# Reading a nanobody interface, side chain by side chain

Our target was a ParB/Sulfiredoxin domain-containing protein from Actinomycetota: MDDQGRFGLETALAAAERDELAVWVGDFLASAGSDNEVLGAALAQRPHWWVGPLELELSDLERLAGPEDDALCAVDDEEWEDDIDSMEDSLGDGWAPPPLLVQYDGGRLLLQDGNHRYEAMVRAGERRGWGIVYFDVEADRDRFVADHGVSGHVPTNG

Our starting binder was this nanobody: QVQLVESGGGLAKPGGSLRLSCVATGTSVRFRRAGWYRQAPGKDRELVAEISISGSTNYADSVKGRFTISRDDAKNAVYLQMSDLKSEDTAVYYCNIPRLRIAGSSSDDDDYWGQGTRVTVSS

Structure prediction before any mutation:
Amino acid sequence: MDDQGRFGLETALAAAERDELAVWVGDFLASAGSDNEVLGAALAQRPHWWVGPLELELSDLERLAGPEDDALCAVDDEEWEDDIDSMEDSLGDGWAPPPLLVQYDGGRLLLQDGNHRYEAMVRAGERRGWGIVYFDVEADRDRFVADHGVSGHVPTNG
Amino acid sequence: QVQLVESGGGLAKPGGSLRLSCVATGTSVRFRRAGWYRQAPGKDRELVAEISISGSTNYADSVKGRFTISRDDAKNAVYLQMSDLKSEDTAVYYCNIPRLRIAGSSSDDDDYWGQGTRVTVSS
Repeated sequence: MDDQGRFGLETALAAAERDELAVWVGDFLASAGSDNEVLGAALAQRPHWWVGPLELELSDLERLAGPEDDALCAVDDEEWEDDIDSMEDSLGDGWAPPPLLVQYDGGRLLLQDGNHRYEAMVRAGERRGWGIVYFDVEADRDRFVADHGVSGHVPTNG
Repeated sequence: QVQLVESGGGLAKPGGSLRLSCVATGTSVRFRRAGWYRQAPGKDRELVAEISISGSTNYADSVKGRFTISRDDAKNAVYLQMSDLKSEDTAVYYCNIPRLRIAGSSSDDDDYWGQGTRVTVSS
């Protein structure tokens, strides 16, 4: 209900403009739309540095699970497929999914939240999607911004 | 200043091979999406090959199996190995490194492009 309207590209952008992406992400990960409190708790243990929302090429993102097409489907095939089908339908109806959560790791972009949204976007033929990138080290965030020509507001994490 | 400088173009016979190079300065090609585009006279610029940050590759249907894109971090370069060249491969080839767009900002900034290197395939 209120959670459904709280987490989207517009609210993430507003949070970024206020240097509040860390709070926005923590709230999102605890919400019904994400239900990823383990990641939220892990991120709260120490400061991180944030860039986003960014328009990312989906093929630039990596998943940490094993072989993608087998790891999630072995036991839960129907539930996984039903969730993806539901998200594809919602995308067709104009749903703007919450930005993907992506970890920078040594030049790699690791998808940390949004596996179902990612798959639904790919199946819908999307090439690009919105994501928020976080960094464990400030120097990596600064170098990423410089290297990729990214401009605009860069959140701080105090 | 980011600059991309292509080289390796020239005249080739049908069935021949060329290797295009794109050397970057002012930025690193390591951990960057990069691509090769081409433009034949009177036609729009079209994607030929691209390599993602993770190293996965994508090719235009017309060049699949004949062209290979690669990245060399040590030389800060992106390559296009072209084999089994055909007359329809004749074009100016351009190196491309995309810029990332942040939400709420203007998207007027162009990607980084090189000056182009000409490839001519004729008997």

The site included the target's strand around Leu54 and Glu55, an acidic stretch from Glu57 to Glu62, and a helix carrying Phe144, Asp147 and His148 that ran into a loop. Residues are numbered sequentially along each chain, not by antibody convention.

All structures, and all verdicts on binding, were computed rather than measured. Each round began from the best design so far, the parent.

## 1. Ser52→Leu and Gly104→Asp

The binder's Ser52, in CDR2, grazed target Ser59 and Asp60, while Gly104, in CDR3, brushed target Leu13. With both substitutions installed, the binder was predicted to be far inferior. No reliable pose emerged, and such light contacts did not reveal why.

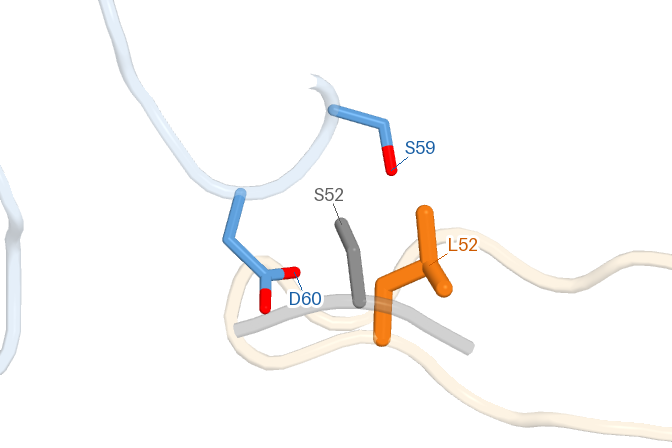
Ser52→Leu beside target Ser59 and Asp60, with the old side chain gray, the new one orange and target residues blue. Dashes in these pictures mark polar contacts in a single prediction; the discussion ignores those that don't recur across predictions.

## 2. Ile53→Val and Ser54→Asn

In CDR2, Ile53 lay against target Asp60 and Leu109, its backbone hydrogen-bonding to Asp60, and Ser54 rested on target Glu62. Given this pair, the binder was expected to bind better, and it became the parent. Valine kept the Asp60 contacts but lost Leu109; asparagine only skimmed Ser59 and Glu62. The contacts did not explain the gain.

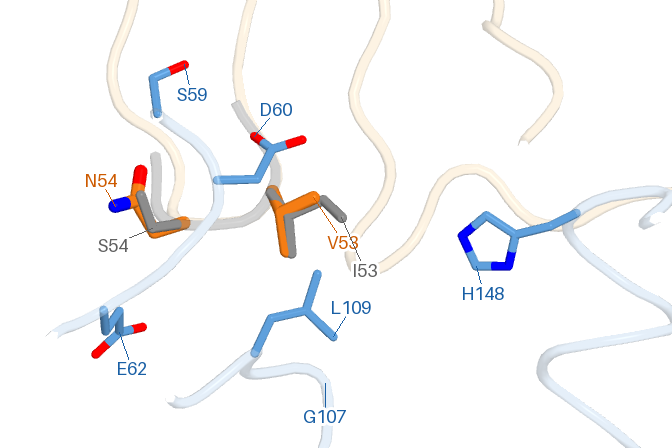
Ile53→Val and Ser54→Asn near target Ser59, Asp60, Glu62 and Leu109.

## 3. Arg33→Lys and Ile102→Gln

Arg33, in CDR1, lay along target Glu57, hydrogen-bonded to Ser59 and formed a salt bridge with Asp60. The binder's Ile102, in CDR3, met target Leu54 and Val150. The variant was classed as sharply lowering predicted affinity.

Lysine bridged both acids, and glutamine hydrogen-bonded to the target's Ser151 backbone, but binder Leu100 lost target Leu54. Perhaps the new polar bonds repaid lost hydrophobic packing poorly.

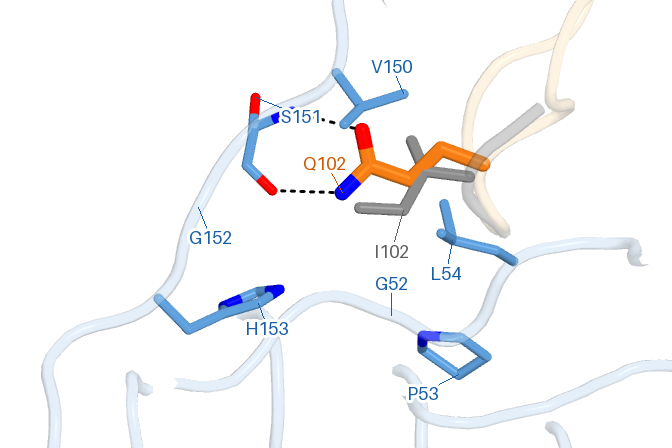
Ile102→Gln among target Leu54, Val150 and Ser151.

## 4. Phe31→Tyr and Ile102→Tyr

The binder's Phe31, in CDR1, covered target Gly106 and Gly107; Ile102 still met Leu54 and Val150. Computed affinity came out about even, so the parent stayed. Tyr31 added a hydrogen bond to the Gly106 backbone, and Tyr102 reached target Leu13, Pro53 and His153, but binder Leu100 again lost Leu54. Gains and losses may have cancelled.

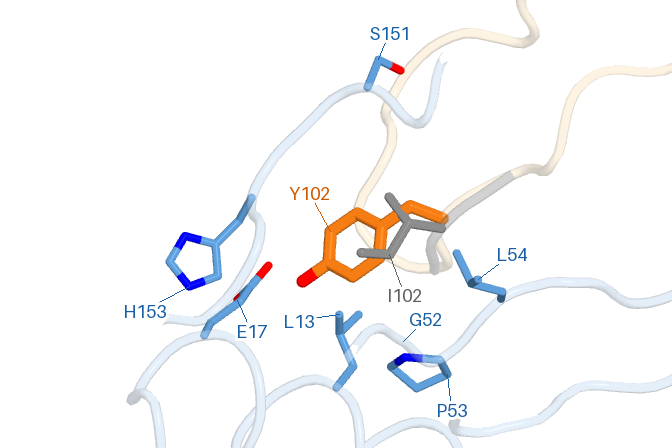
Ile102→Tyr near target Leu13, Pro53, Leu54 and His153.

## 5. Arg32→Leu

Arg32, in CDR1, hydrogen-bonded to the target's His148 and the backbone of Asp147. With leucine there, predicted engagement was enhanced, and this became the parent.

Leucine packed against both residues, while binder Thr27, Asn54 and Arg99 gained contacts with target Asp147, Ser59 and Gly149, respectively. Exposed hydrogen bonds compete with water, so a compact nonpolar cover may have suited this helix end better.

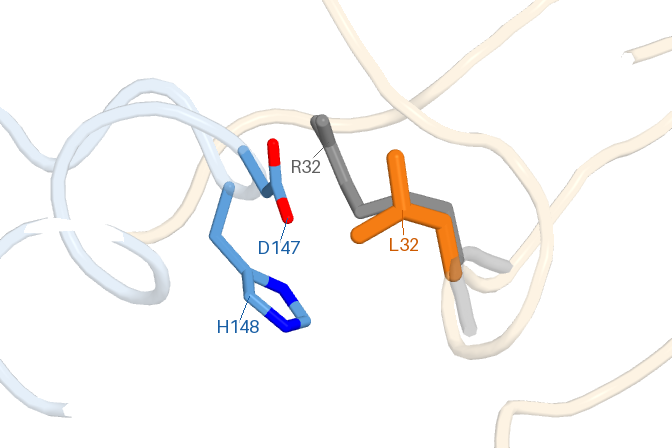
Arg32→Leu against target Asp147 and His148.

## 6. Arg33→Lys and Ala103→Lys

Arg33 held the acidic stretch. In CDR3, Ala103 nestled against target Leu13, Pro53 and Trp130, sharing a backbone hydrogen bond with Pro53. With both lysines installed, the model gave a far inferior binder, with no convincing pose. A long, charged chain plausibly fitted alanine's nonpolar niche badly, though Lys33 could also have contributed.

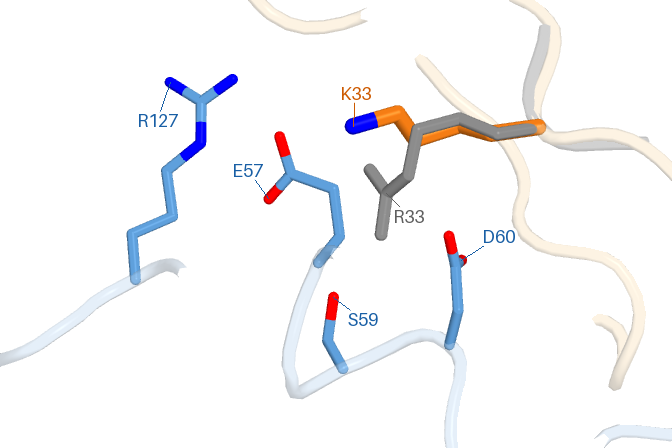
Arg33→Lys, overlaid on the parent's pose, near target Glu57, Ser59 and Asp60.

## 7. Leu100→Arg and Ser105→Asp

In CDR3, Leu100 sat among target Leu54, Leu56, Phe144 and His148, its backbone bonded to His148 and Ser151. Ser105 barely reached target Ser151 and Gly152. Given these substitutions, the binder was expected to bind far worse, and its placement was uncertain. Burying arginine's charge in a hydrophobic pocket was the likelier cause.

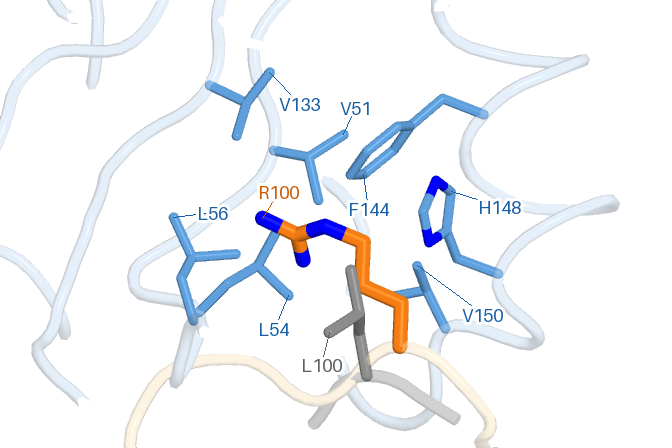
Leu100→Arg, overlaid on the parent's pose, among target Leu54, Leu56, Phe144 and His148.

## 8. Arg33→Asn and Arg99→Trp

Arg33 paired with target Asp60, while Arg99, in CDR3, lay on target Gly149 and hydrogen-bonded to its backbone. The variant registered as strongly affinity-lowering in the model, without a dependable pose. Both positions had lost a long, charged hydrogen-bond donor, and either loss might have mattered.

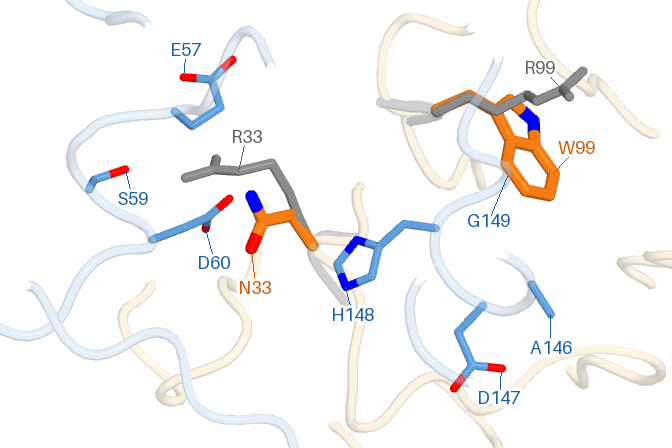
Arg33→Asn and Arg99→Trp, overlaid on the parent's pose, near target Asp60 and Gly149.

## 9. Leu100→Asp and Asp109→Leu

The binder's Leu100 filled its pocket, and Asp109, also in CDR3, hydrogen-bonded to target Ser151. Predicted affinity fell far behind the parent's, with no trustworthy pose. The pocket probably disfavored either charge, although leucine at 109 also gave up a hydrogen-bonding side chain.

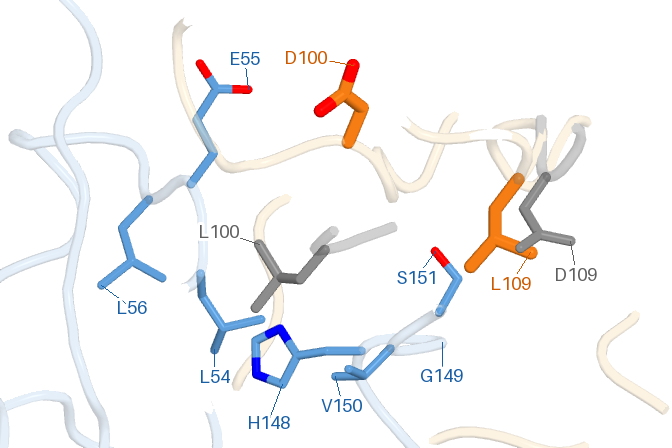
Leu100→Asp and Asp109→Leu, overlaid on the parent's pose, near target Leu54, Leu56 and Ser151.

## 10. Arg33→Gly

The binder's Arg33 spanned target Glu57, Ser59 and Asp60. With glycine in its place, modelled engagement was severely impaired, and no pose was convincing. Here was a substitution on its own, suggesting that arginine's reach and charge anchored the binder, though glycine may also have loosened the loop.

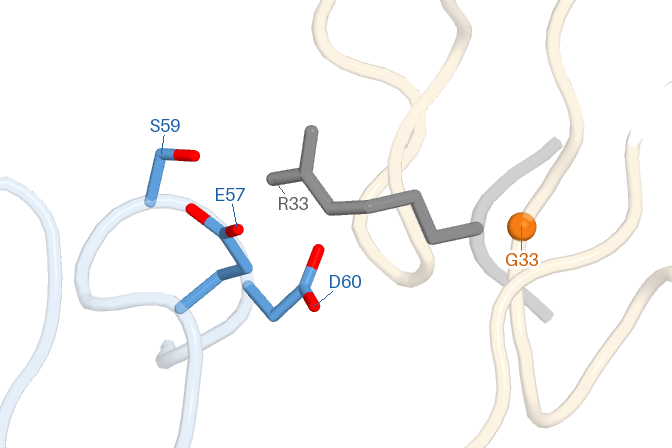
Arg33→Gly, overlaid on the parent's pose, beside target Glu57, Ser59 and Asp60.

## 11. Asn54→Gln

The binder's Asn54 hydrogen-bonded to the backbone of target Ser59. With glutamine installed, the binder was predicted to be about equivalent, and the parent remained. The longer amide bonded to Asp60's backbone instead and leaned on Glu62, while binder Ile102 lost target Gly152 and His153. Either amide seemed acceptable.

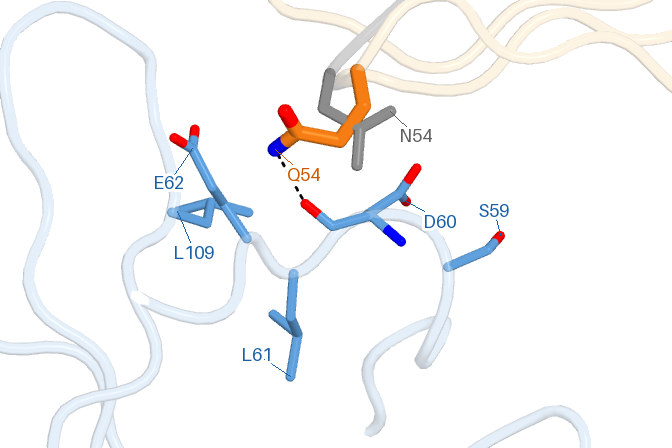
Asn54→Gln near target Ser59, Asp60 and Glu62.

## 12. Leu32→Phe and Ile102→Asp

Leu32 covered target Asp147 and His148. The binder's Ile102 lay among target Val51, Leu54, Val150 and Val154, its backbone bonded to Ser151. Given this pair, the binder was expected to bind much worse, and it found no settled pose. Aspartate was probably costly among those hydrocarbon side chains; phenylalanine's bulk was another suspect.

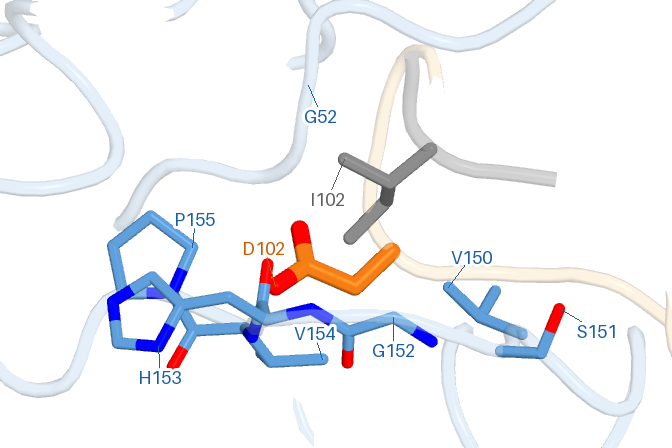
Ile102→Asp, overlaid on the parent's pose, near target Val150, Ser151 and Val154.

## 13. Leu32→Pro and Ile102→Val

Again the binder's Leu32 capped the target helix and Ile102 occupied the hydrophobic patch. The computed verdict was strongly affinity-lowering, with the pose unresolved. Proline restricts the backbone and may have distorted CDR1, while valine may have underfilled the patch.

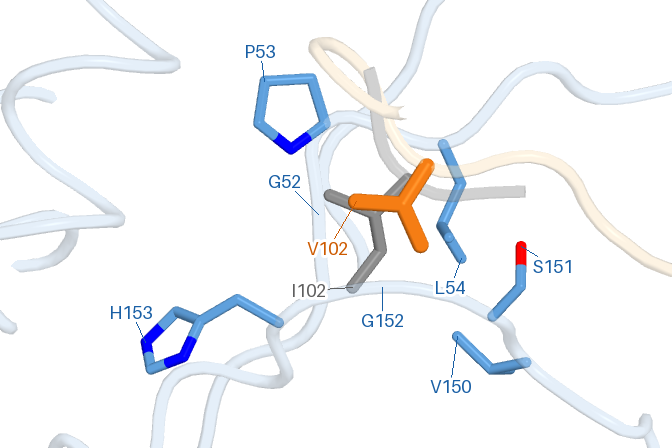
Ile102→Val near target Leu54, Val150 and Ser151.

## 14. Ser52→Thr and Ile102→Leu

The binder's Ser52 grazed target Ser59 and Asp60, and Ile102 sat by target Leu54 and the valines. Predicted affinity came out ahead, giving us a new parent.

Threonine touched as lightly as serine had. Leucine packed against target Gly52, Leu54, Val150 and Val154, without the Ser151 backbone bond. Its different branching may have fitted better, but neither substitution could be credited alone.

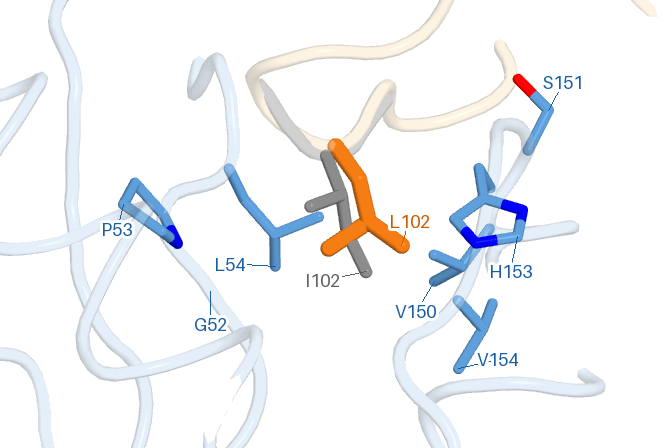
Ile102→Leu among target Gly52, Leu54, Val150 and Val154.

## 15. Leu100→Tyr and Tyr112→Leu

The binder's Leu100 occupied its pocket, and Tyr112, in CDR3, rested on target Gly149. With both changed, predicted engagement was impaired. Tyr100 kept the pocket contacts but lost the backbone bond to Ser151; Leu112 made no lasting contact, and binder Leu102 lost target Val154. The ring apparently fitted, perhaps by displacing its neighbors.

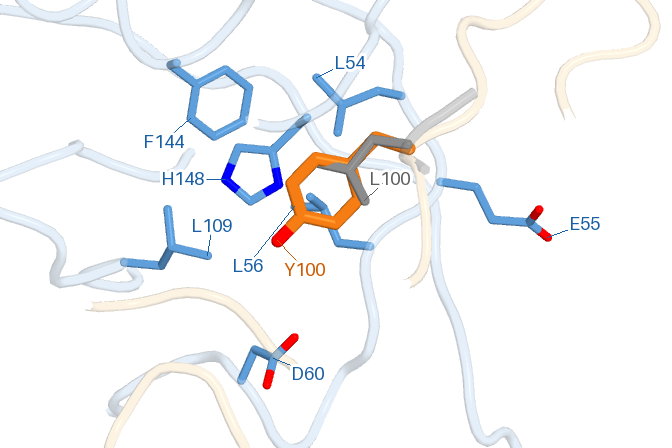
Leu100→Tyr among target Leu54, Leu56, Phe144 and His148.

## 16. Thr52→Glu and Ser105→Thr

The binder's Thr52 skimmed target Ser59 and Asp60, and Ser105 skimmed the loop around target Gly152. With these substitutions installed, the binder was predicted to be far inferior.

Thr105 settled on Gly152, but Glu52 sat near target Glu57. Binder Arg33 gained a salt bridge to Glu57, while Val53 lost its bond to Asp60 and Asn54 left Glu62. Repulsion between acids plausibly pushed CDR2 away.

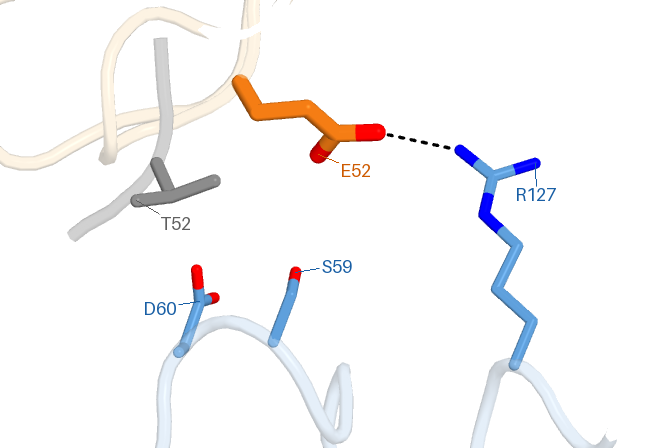
Thr52→Glu near target Ser59, Asp60 and Arg127.

## 17. Arg33→Asn

The binder's Arg33 still engaged target Glu57, Ser59 and Asp60, despite the like charge of target Arg127 nearby. Given asparagine alone, the binder was expected to bind far worse. Asn33 hydrogen-bonded to Asp60, but the salt bridge vanished, as did binder Val53's backbone bond. A short, neutral amide apparently could not replace arginine.

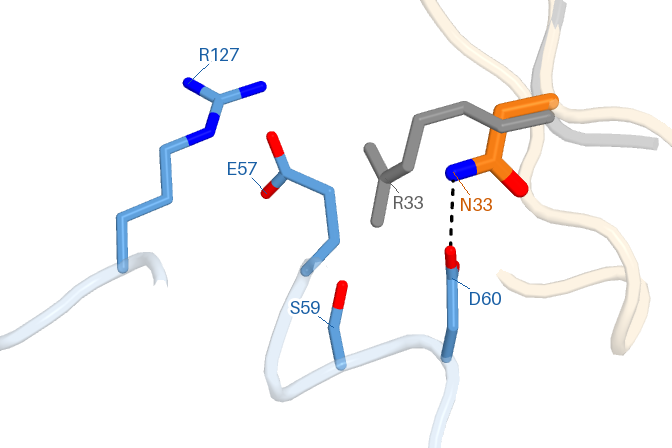
Arg33→Asn near target Glu57, Ser59, Asp60 and Arg127.

## What this target wants

The best design came from round 14 and carried Arg32→Leu, Ser52→Thr, Ile53→Val, Ser54→Asn and Ile102→Leu. It had a confidently modelled interface and was predicted to bind far better than the start.

Its sequence was: QVQLVESGGGLAKPGGSLRLSCVATGTSVRFLRAGWYRQAPGKDRELVAEITVNGSTNYADSVKGRFTISRDDAKNAVYLQMSDLKSEDTAVYYCNIPRLRLAGSSSDDDDYWGQGTRVTVSS

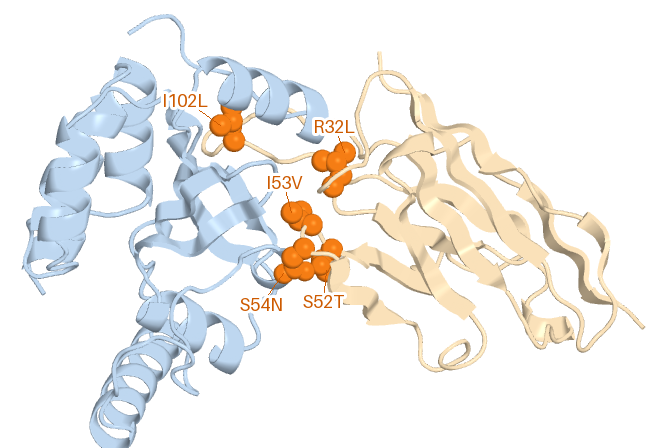
The final complex, with the target pale blue, the binder pale orange and side chains that differ from the start as orange spheres.

The predictions favored arginine at binder position 33, facing target Glu57 and Asp60, and leucine at 32, over Asp147 and His148. In CDR3, they favored Leu100 in the pocket by Phe144, a sizeable hydrophobic residue such as leucine at 102, and little Ala103 beside Trp130, with backbone hydrogen bonds fastening the loop. In CDR2, they favored a small, neutral residue at 52, accepted either amide at 54, and went with keeping the backbone bond from Val53 to target Asp60.

They argued most directly against trading Arg33 for a short, neutral residue. More tentatively, since those substitutions came in pairs, they argued against charge at binder positions 100, 102 and 103, a ring or proline at 32, and bulk or negative charge at 52.